# Side-chain changes in a nanobody against a fatty-acid binding protein

The target is a cytosolic fatty-acid binding protein domain from Tetrapoda.

Target sequence: MDCFLGTWGLEHSENFDAYMEAVGVGFITRKAAGSLKPDVLISVDGDVYKVRTESTFKNSEFVFKLGEEFDETTADGRKTKTTVTLENGVLIQFQKWDGKESTVTREIKDGKMMTICTMGDVTCERTYIKKK

Starting nanobody, numbered sequentially rather than by an antibody scheme: EVQLVESGGGLVQPGRSLTLSCAASGFTFIDYSFGWYRQAPGKQRELVAAIIGQVTYYADSVKGRFTISRDNAKNSIYLQMNSLRPEDTALYYCAADPPAPVNSPRYWGQGTQVTVSS

This is the structural model for those sequences.
Amino acid sequence: MDCFLGTWGLEHSENFDAYMEAVGVGFITRKAAGSLKPDVLISVDGDVYKVRTESTFKNSEFVFKLGEEFDETTADGRKTKTTVTLENGVLIQFQKWDGKESTVTREIKDGKMMTICTMGDVTCERTYIKKK
Amino acid sequence: EVQLVESGGGLVQPGRSLTLSCAASGFTFIDYSFGWYRQAPGKQRELVAAIIGQVTYYADSVKGRFTISRDNAKNSIYLQMNSLRPEDTALYYCAADPPAPVNSPRYWGQGTQVTVSS
């Protein structure tokens, strides 16, 4: 977990529009959201972690303990049951809602945070760099 | 029942301005994302402006000339069209996307005609 802590800026994004569509984000919203370059802030207090996303559109956050299911309201407005685990250096966020599921994984590779968003057979890749 | 009703279209000379209005009812207005689309004869419908909360989007063809806004107290969305050109002639539609990905349909208004000609 220590390698994930800090402030991360979006460097590269691939296939994000398709992922947003797969989770049901409307076309109007996708046009405005698709050009944003959010910062992701990951912090800890004791055994409670926070992932905060900041952008010119809006800010959102979720707070969790590893392995404990919690209620999440996603940035796009889904109300999910979410569990975050750490397995082999990969931070795995598993979201469930309305009989559907999506996975967001985060892994540190070469000092960058590689984020993979998956919904069905749709995969999105977003690369974040550590900010100074 | 969800309804979007456009008004404010008309015939105007090039270089003039028009304001389109869209009155929304039948849903929780503040939670929806809104857009203005246009369709010229023989062309596909295109998104020209969008507003999500306070964030706006504009197509390149209208940037600097068109402004989208919303009035949450009046459940209304506006399109201010300045420096109108003949190529802006189209049927203009208000559209609304639901706030959550629940496979709700996008809602459309009936359209209001804007004609820019001498």

All structures here are computer models, and the effects on binding are predicted from them, not measured.

## Asp97 to Thr

Can a hydroxyl replace the acid in the binder's CDR3?

Result: The change is predicted to be strongly deleterious. Asp97 touches target Gly26 and Ile28 and hydrogen-bonds to the backbone of Phe27 and Ile28, where a helix begins. Threonine yields no reliable pose, perhaps because exposed amides there favor a carboxylate.

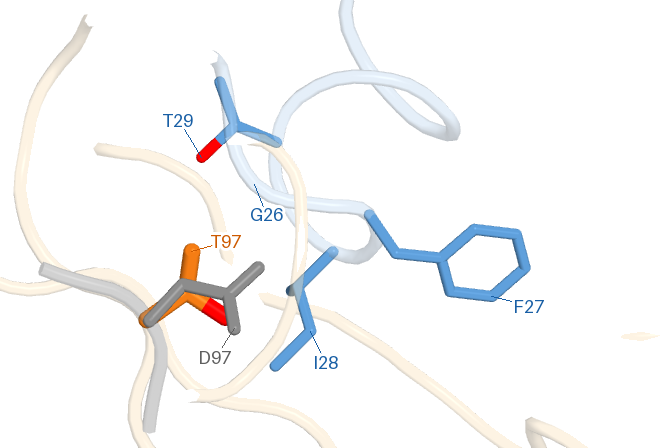
Asp97 (gray) to Thr (orange), overlaid on the earlier pose, with target Gly26 through Thr29 in blue. Here and below, any dashes link polar atoms that lie close in one sampled model; some don't hold up in repeat predictions, and the text doesn't count them.

## Ser33 to Ile and Val102 to Asn

What if CDR1 becomes greasier and CDR3 more polar?

Result: The pair underperforms in silico, and its placement is uncertain. Isoleucine removes the hydroxyl with which Ser33 can bond to target Thr29. Val102 has no steady contact to lose, but neither change is tested alone.

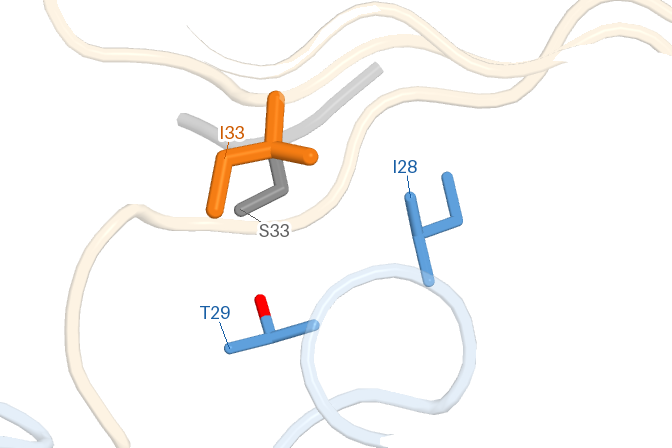
Ser33 to Ile beside target Ile28 and Thr29.

## Asp97 to Phe

Does an aromatic ring suit the start of the target helix?

Result: Phenylalanine is predicted to be deleterious. No dependable pose emerges, and the ring cannot reproduce aspartate's hydrogen bonds to the target backbone.

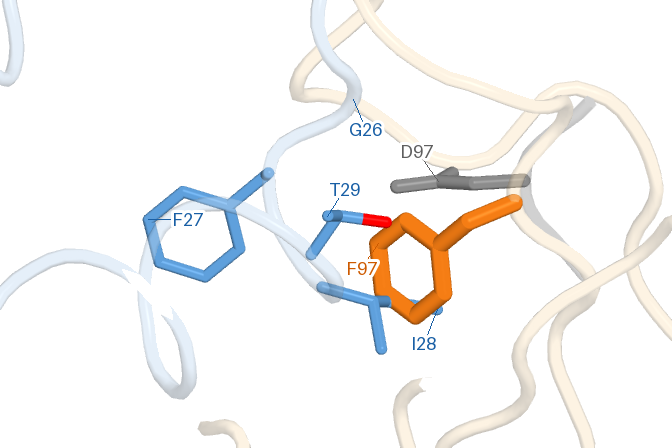
Asp97 to Phe, overlaid on the earlier pose, near target Gly26 through Thr29.

## Asp97 to Glu

What does a longer acid do here?

Result: This variant outperforms the start in silico and becomes the running best. Glu97 keeps aspartate's contacts and adds hydrogen bonds to the backbone and side chain of target Thr29. The extra methylene probably lets the carboxylate cap the helix more fully. Binder Ala100 also gains a backbone hydrogen bond with target Asp76.

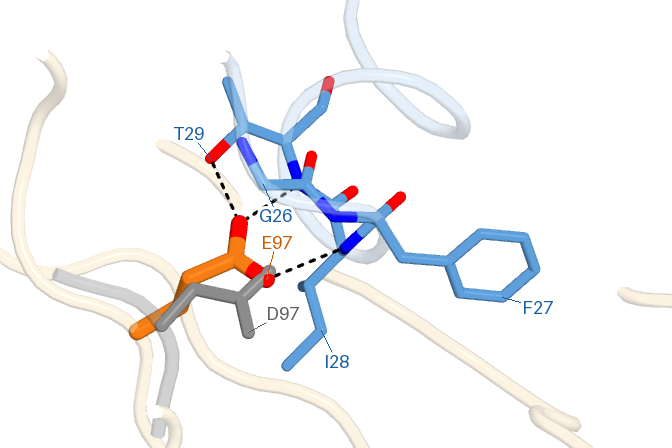
Asp97 to Glu with target Gly26 through Thr29.

## Phe34 to Val and Ile52 to Val

How do smaller side chains fare in CDR1 and CDR2?

Result: Together they are predicted to be neutral and are not kept. Binder residue 34 only grazes target Ile28 either way. Val52 retains target Ala32 and Phe57 but loses Thr29, suggesting that this contact is dispensable.

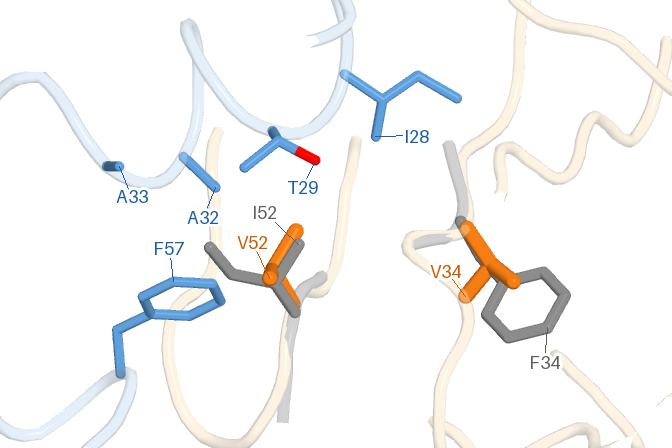
Ile52 to Val and Phe34 to Val near target Ile28, Thr29, Ala32 and Phe57.

## Ser33 to Leu

Can leucine stand in for the CDR1 serine?

Result: It underperforms badly in silico, with no trustworthy pose. Ser33 rests against target Ile28 and hydrogen-bonds to Thr29. Like isoleucine, leucine adds bulk and removes the hydroxyl, and either could be the problem.

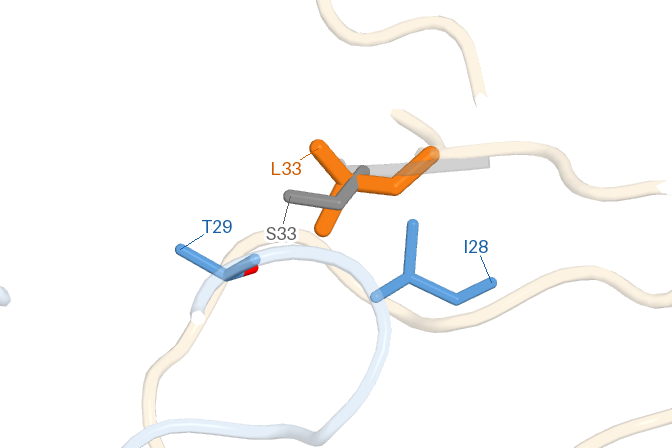
Ser33 to Leu beside target Ile28 and Thr29.

## Pro101 to Asp

What happens when CDR3 puts an acid near target Arg78?

Result: The predicted effect is neutral, so proline stays. Asp101 keeps the contact with target Arg78 and adds Gly77, but the opposite charges form no modelled salt bridge.

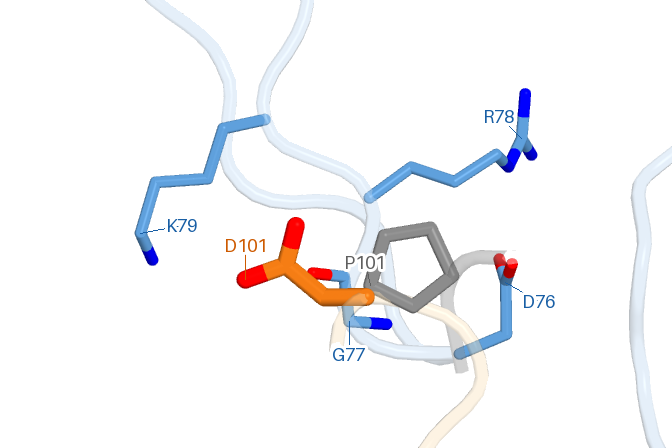
Pro101 to Asp with target Asp76 through Lys79.

## Glu97 to Tyr and Pro101 to Glu

Can the acid move along CDR3, with tyrosine taking its place?

Result: The combination is predicted to be highly deleterious, and the binder cannot be placed reliably. Losing the helix-capping Glu97 is the likelier cause, since position 101 tolerates aspartate, though the changes are not separated.

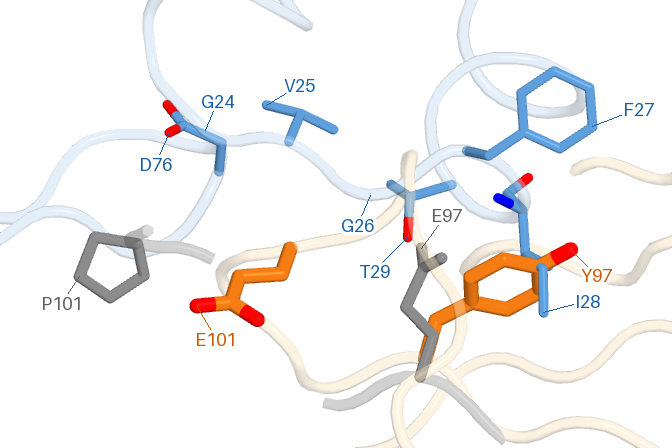
Glu97 to Tyr and Pro101 to Glu, overlaid on the earlier pose, near target Gly24 through Thr29 and Asp76.

## Ile52 to Arg and Arg106 to His

What if CDR2 gains an arginine and CDR3 gives one up?

Result: The variant greatly underperforms in silico and has no settled pose. Ile52 lies against target Thr29, Ala32 and Phe57, a largely nonpolar patch that may reject a charge. Binder Arg106 only brushes target Phe27 and Ile28, but its replacement could also matter.

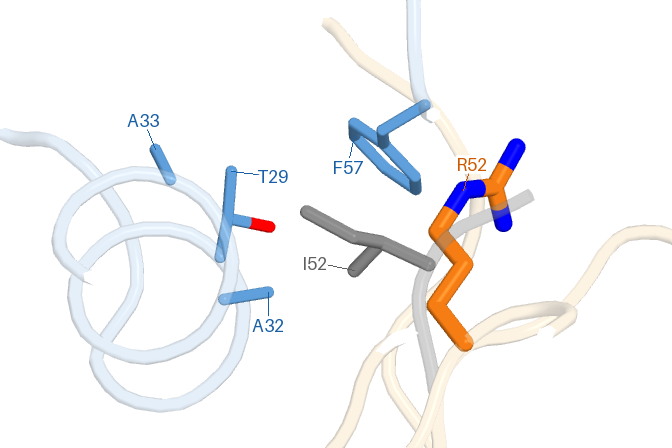
Ile52 to Arg among target Thr29, Ala32, Ala33 and Phe57.

## Ala95 to Gly

Does a methyl group at the base of CDR3 matter?

Result: Removing it is predicted to be deleterious. Both residues scarcely reach target Ile28. Elsewhere, binder Tyr37 gains target Phe27, while binder Ala100 loses its packing and backbone bond with target Asp76. Glycine may loosen the loop.

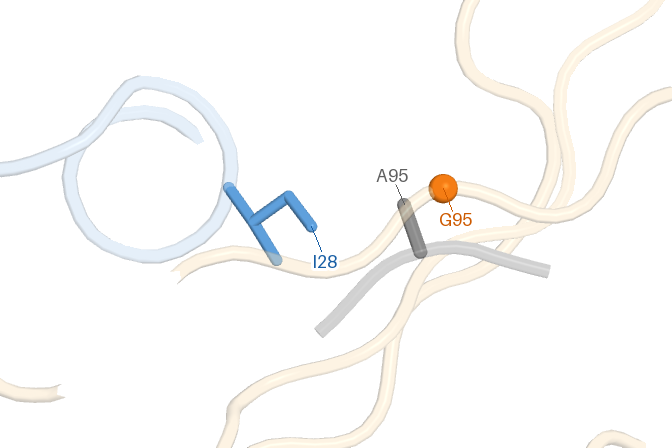
Ala95 to Gly near target Ile28.

## Ala100 to Tyr

How does a large aromatic residue fare midway along CDR3?

Result: Tyrosine is predicted to be beneficial and joins Glu97 in the running best. Alanine's backbone bond to target Asp76 goes, but Tyr100 lies against both Asp76 and Lys58. Binder Pro99, Pro101 and Val102 gain target Phe57, Gly77 and Val23, respectively.

In exchange, binder Ile52 loses target Thr29, binder Val55 loses target Phe57, and Glu97 loses its bond to target Phe27. Broader CDR3 packing seems to outweigh these costs.

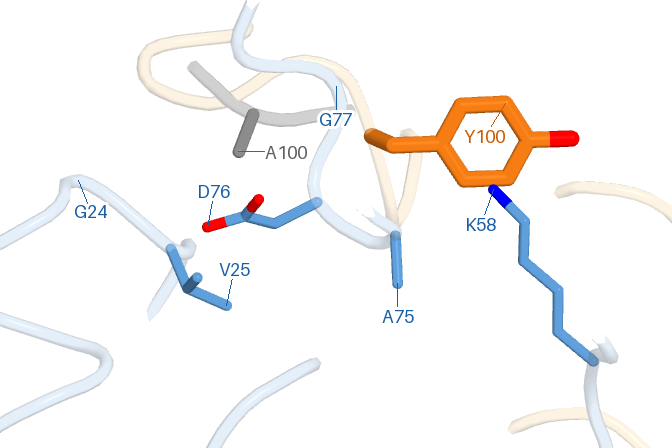
Ala100 to Tyr with target Lys58, Asp76 and their neighbors.

## Arg106 to Phe

Would a ring suit the CDR3 position that now contacts target Ile28?

Result: It underperforms by a wide margin in silico. Both side chains touch Ile28, so that contact does not explain it. Glu97 regains target Phe27, but binder Pro99 loses target Phe57, and Tyr100 shifts from target Lys58 and Asp76 to Gly77 and Arg78. Arginine may help position the loop.

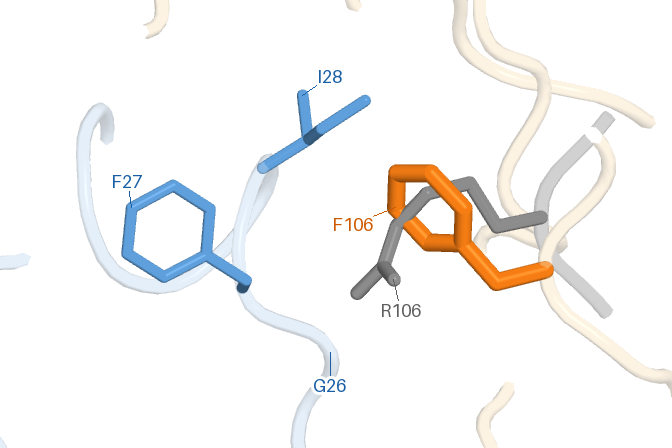
Arg106 to Phe beside target Gly26, Phe27 and Ile28.

## Ala50 to Phe

Is there room for a ring at this CDR2 position?

Result: The change is predicted to be severely deleterious, leaving no credible pose. Ala50 only skims target Ile28 and Ala32, yet the gap is probably too small for phenylalanine.

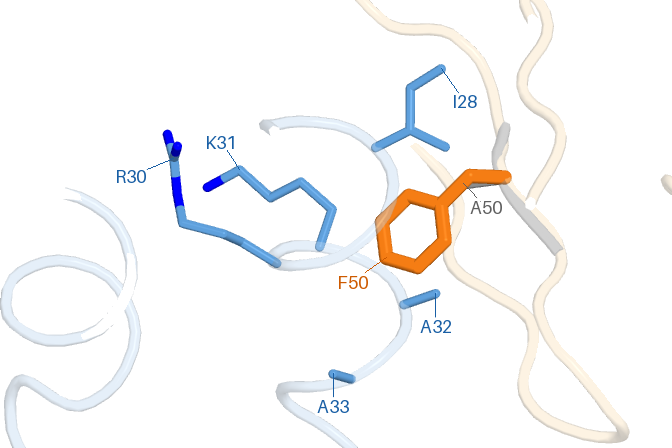
Ala50 to Phe, overlaid on the earlier pose, near target Ile28, Lys31 and Ala32.

## Glu97 to Thr

With Tyr100 present, can threonine serve at position 97?

Result: The variant heavily underperforms in silico, and its pose is unresolved. Glu97 hydrogen-bonds to target Ile28 and Thr29, and the broader loop packing apparently cannot compensate for a short, uncharged replacement.

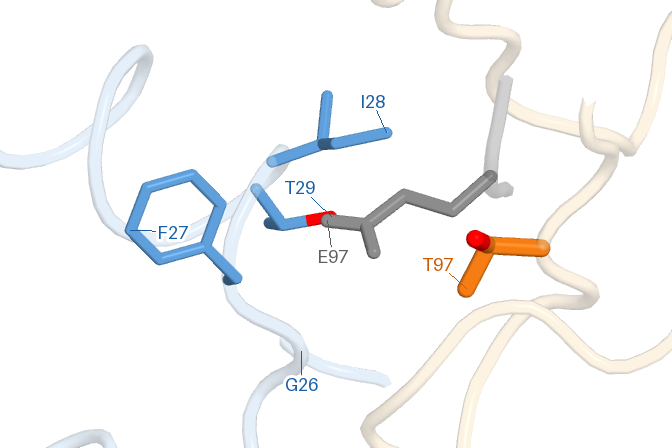
Glu97 to Thr with target Gly26 through Thr29.

## Glu97 to Asp

What about returning to the shorter acid?

Result: The reversal is predicted to be deleterious. Asp97 bonds to the backbone of target Phe27 and Ile28 but misses Thr29. Binder Pro99 loses target Phe57, and Tyr100 loses target Lys58 and Asp76. Reach appears to matter alongside charge.

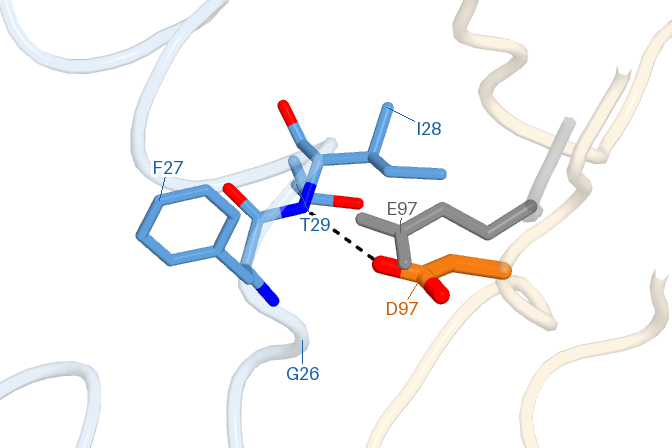
Glu97 to Asp with target Gly26 through Thr29.

## Ile52 to Met and Pro99 to Tyr

What follows from changing two binder residues that touch target Phe57?

Result: The pair outperforms the running best in silico, and both changes carry forward. Flexible Met52 keeps target Ala32 and Phe57 and adds Thr29 and Ala33, while Tyr99 offers Phe57 an aromatic neighbor. Binder Val55 and Glu97 recover target Phe57 and Phe27, respectively.

Binder Pro101 loses target Gly77, and Val102 loses a backbone bond with target Asp76. Fuller coverage of the nonpolar patch may explain the gain, but neither change can be credited alone.

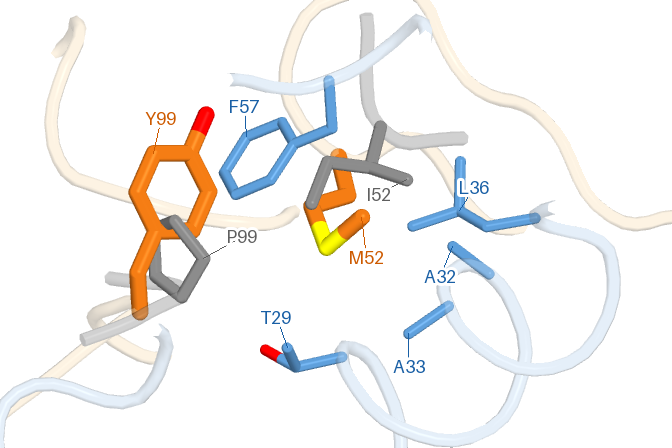
Ile52 to Met and Pro99 to Tyr among target Thr29, Ala32, Ala33, Leu36 and Phe57.

## Ala50 to Met

Does a flexible side chain suit binder position 50?

Result: Methionine is predicted to be strongly deleterious. It reaches target Ile28, Lys31 and Ala32, and binder Val102 gains target Val25, but Ser33 loses its packing against target Thr29. As with phenylalanine, bulk may disturb how the helix sits.

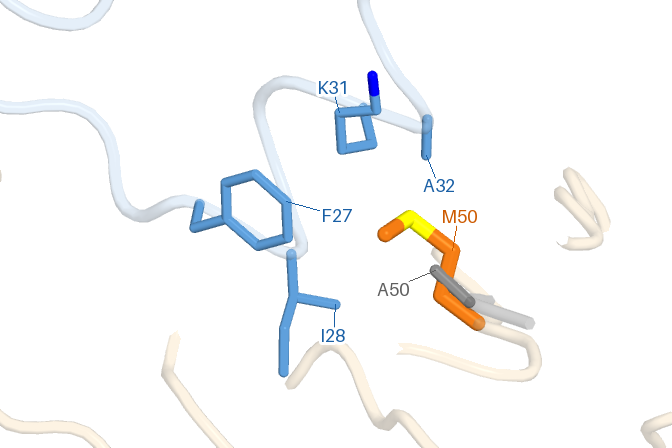
Ala50 to Met beside target Phe27, Ile28, Lys31 and Ala32.

## Asn103 to His

What does histidine do in CDR3 beside target Gly24?

Result: It is predicted to be neutral, so asparagine stays. The backbone-to-backbone bond with Gly24 persists. His103 adds packing there and a hydrogen bond to target Lys100, without evident benefit.

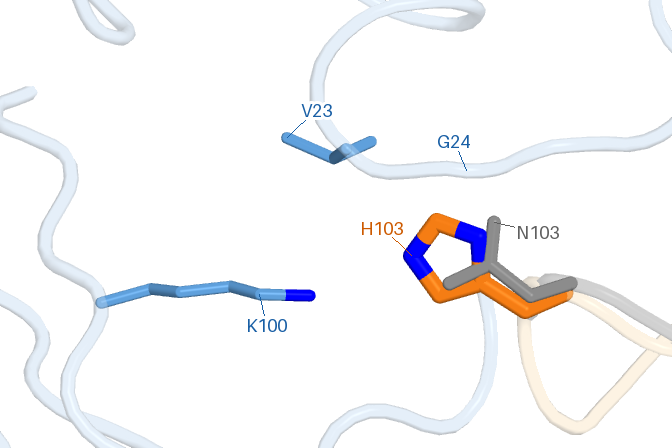
Asn103 to His with target Val23, Gly24 and Lys100.

## The overall best design

The best design combines Ile52 to Met, Asp97 to Glu, Pro99 to Tyr and Ala100 to Tyr, and far outperforms the start in silico.

Final sequence: EVQLVESGGGLVQPGRSLTLSCAASGFTFIDYSFGWYRQAPGKQRELVAAIMGQVTYYADSVKGRFTISRDNAKNSIYLQMNSLRPEDTALYYCAAEPYYPVNSPRYWGQGTQVTVSS

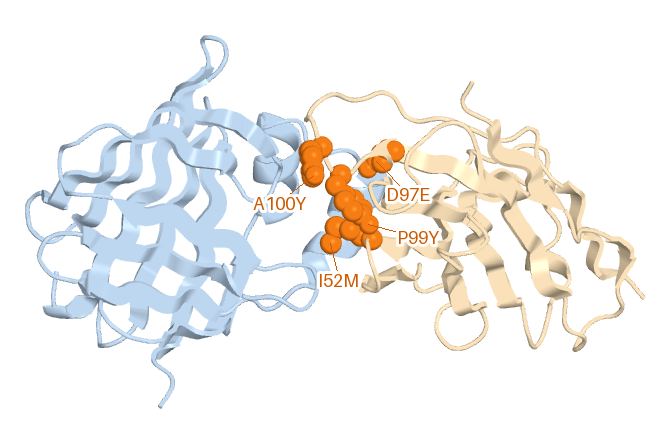
The final complex, with the target pale blue, the binder pale orange and side chains that differ from the start as orange spheres.

## What this target wants from a binder

The predictions favor an acid at binder position 97, preferably glutamate, to cap the target helix at Phe27, Ile28 and Thr29. Beside that helix they favor small binder residues, Ser33 and Ala50, with framework Tyr37 and Leu47 supplying further packing.

Around target Ala32 and Phe57, they favor nonpolar or aromatic side chains: Met52 and Tyr99 together, alongside Val55. Elsewhere in CDR3, the models prefer Ala95, Arg106 and Tyr100, which ends up against target Gly77. Positions 101 and 103 tolerate the single changes tried.

The predictions argue against removing the acid at 97, adding bulk at 33 or 50, putting glycine at 95 or phenylalanine at 106, and, less certainly, placing a charge at 52. Extra contacts alone do not ensure better predicted binding.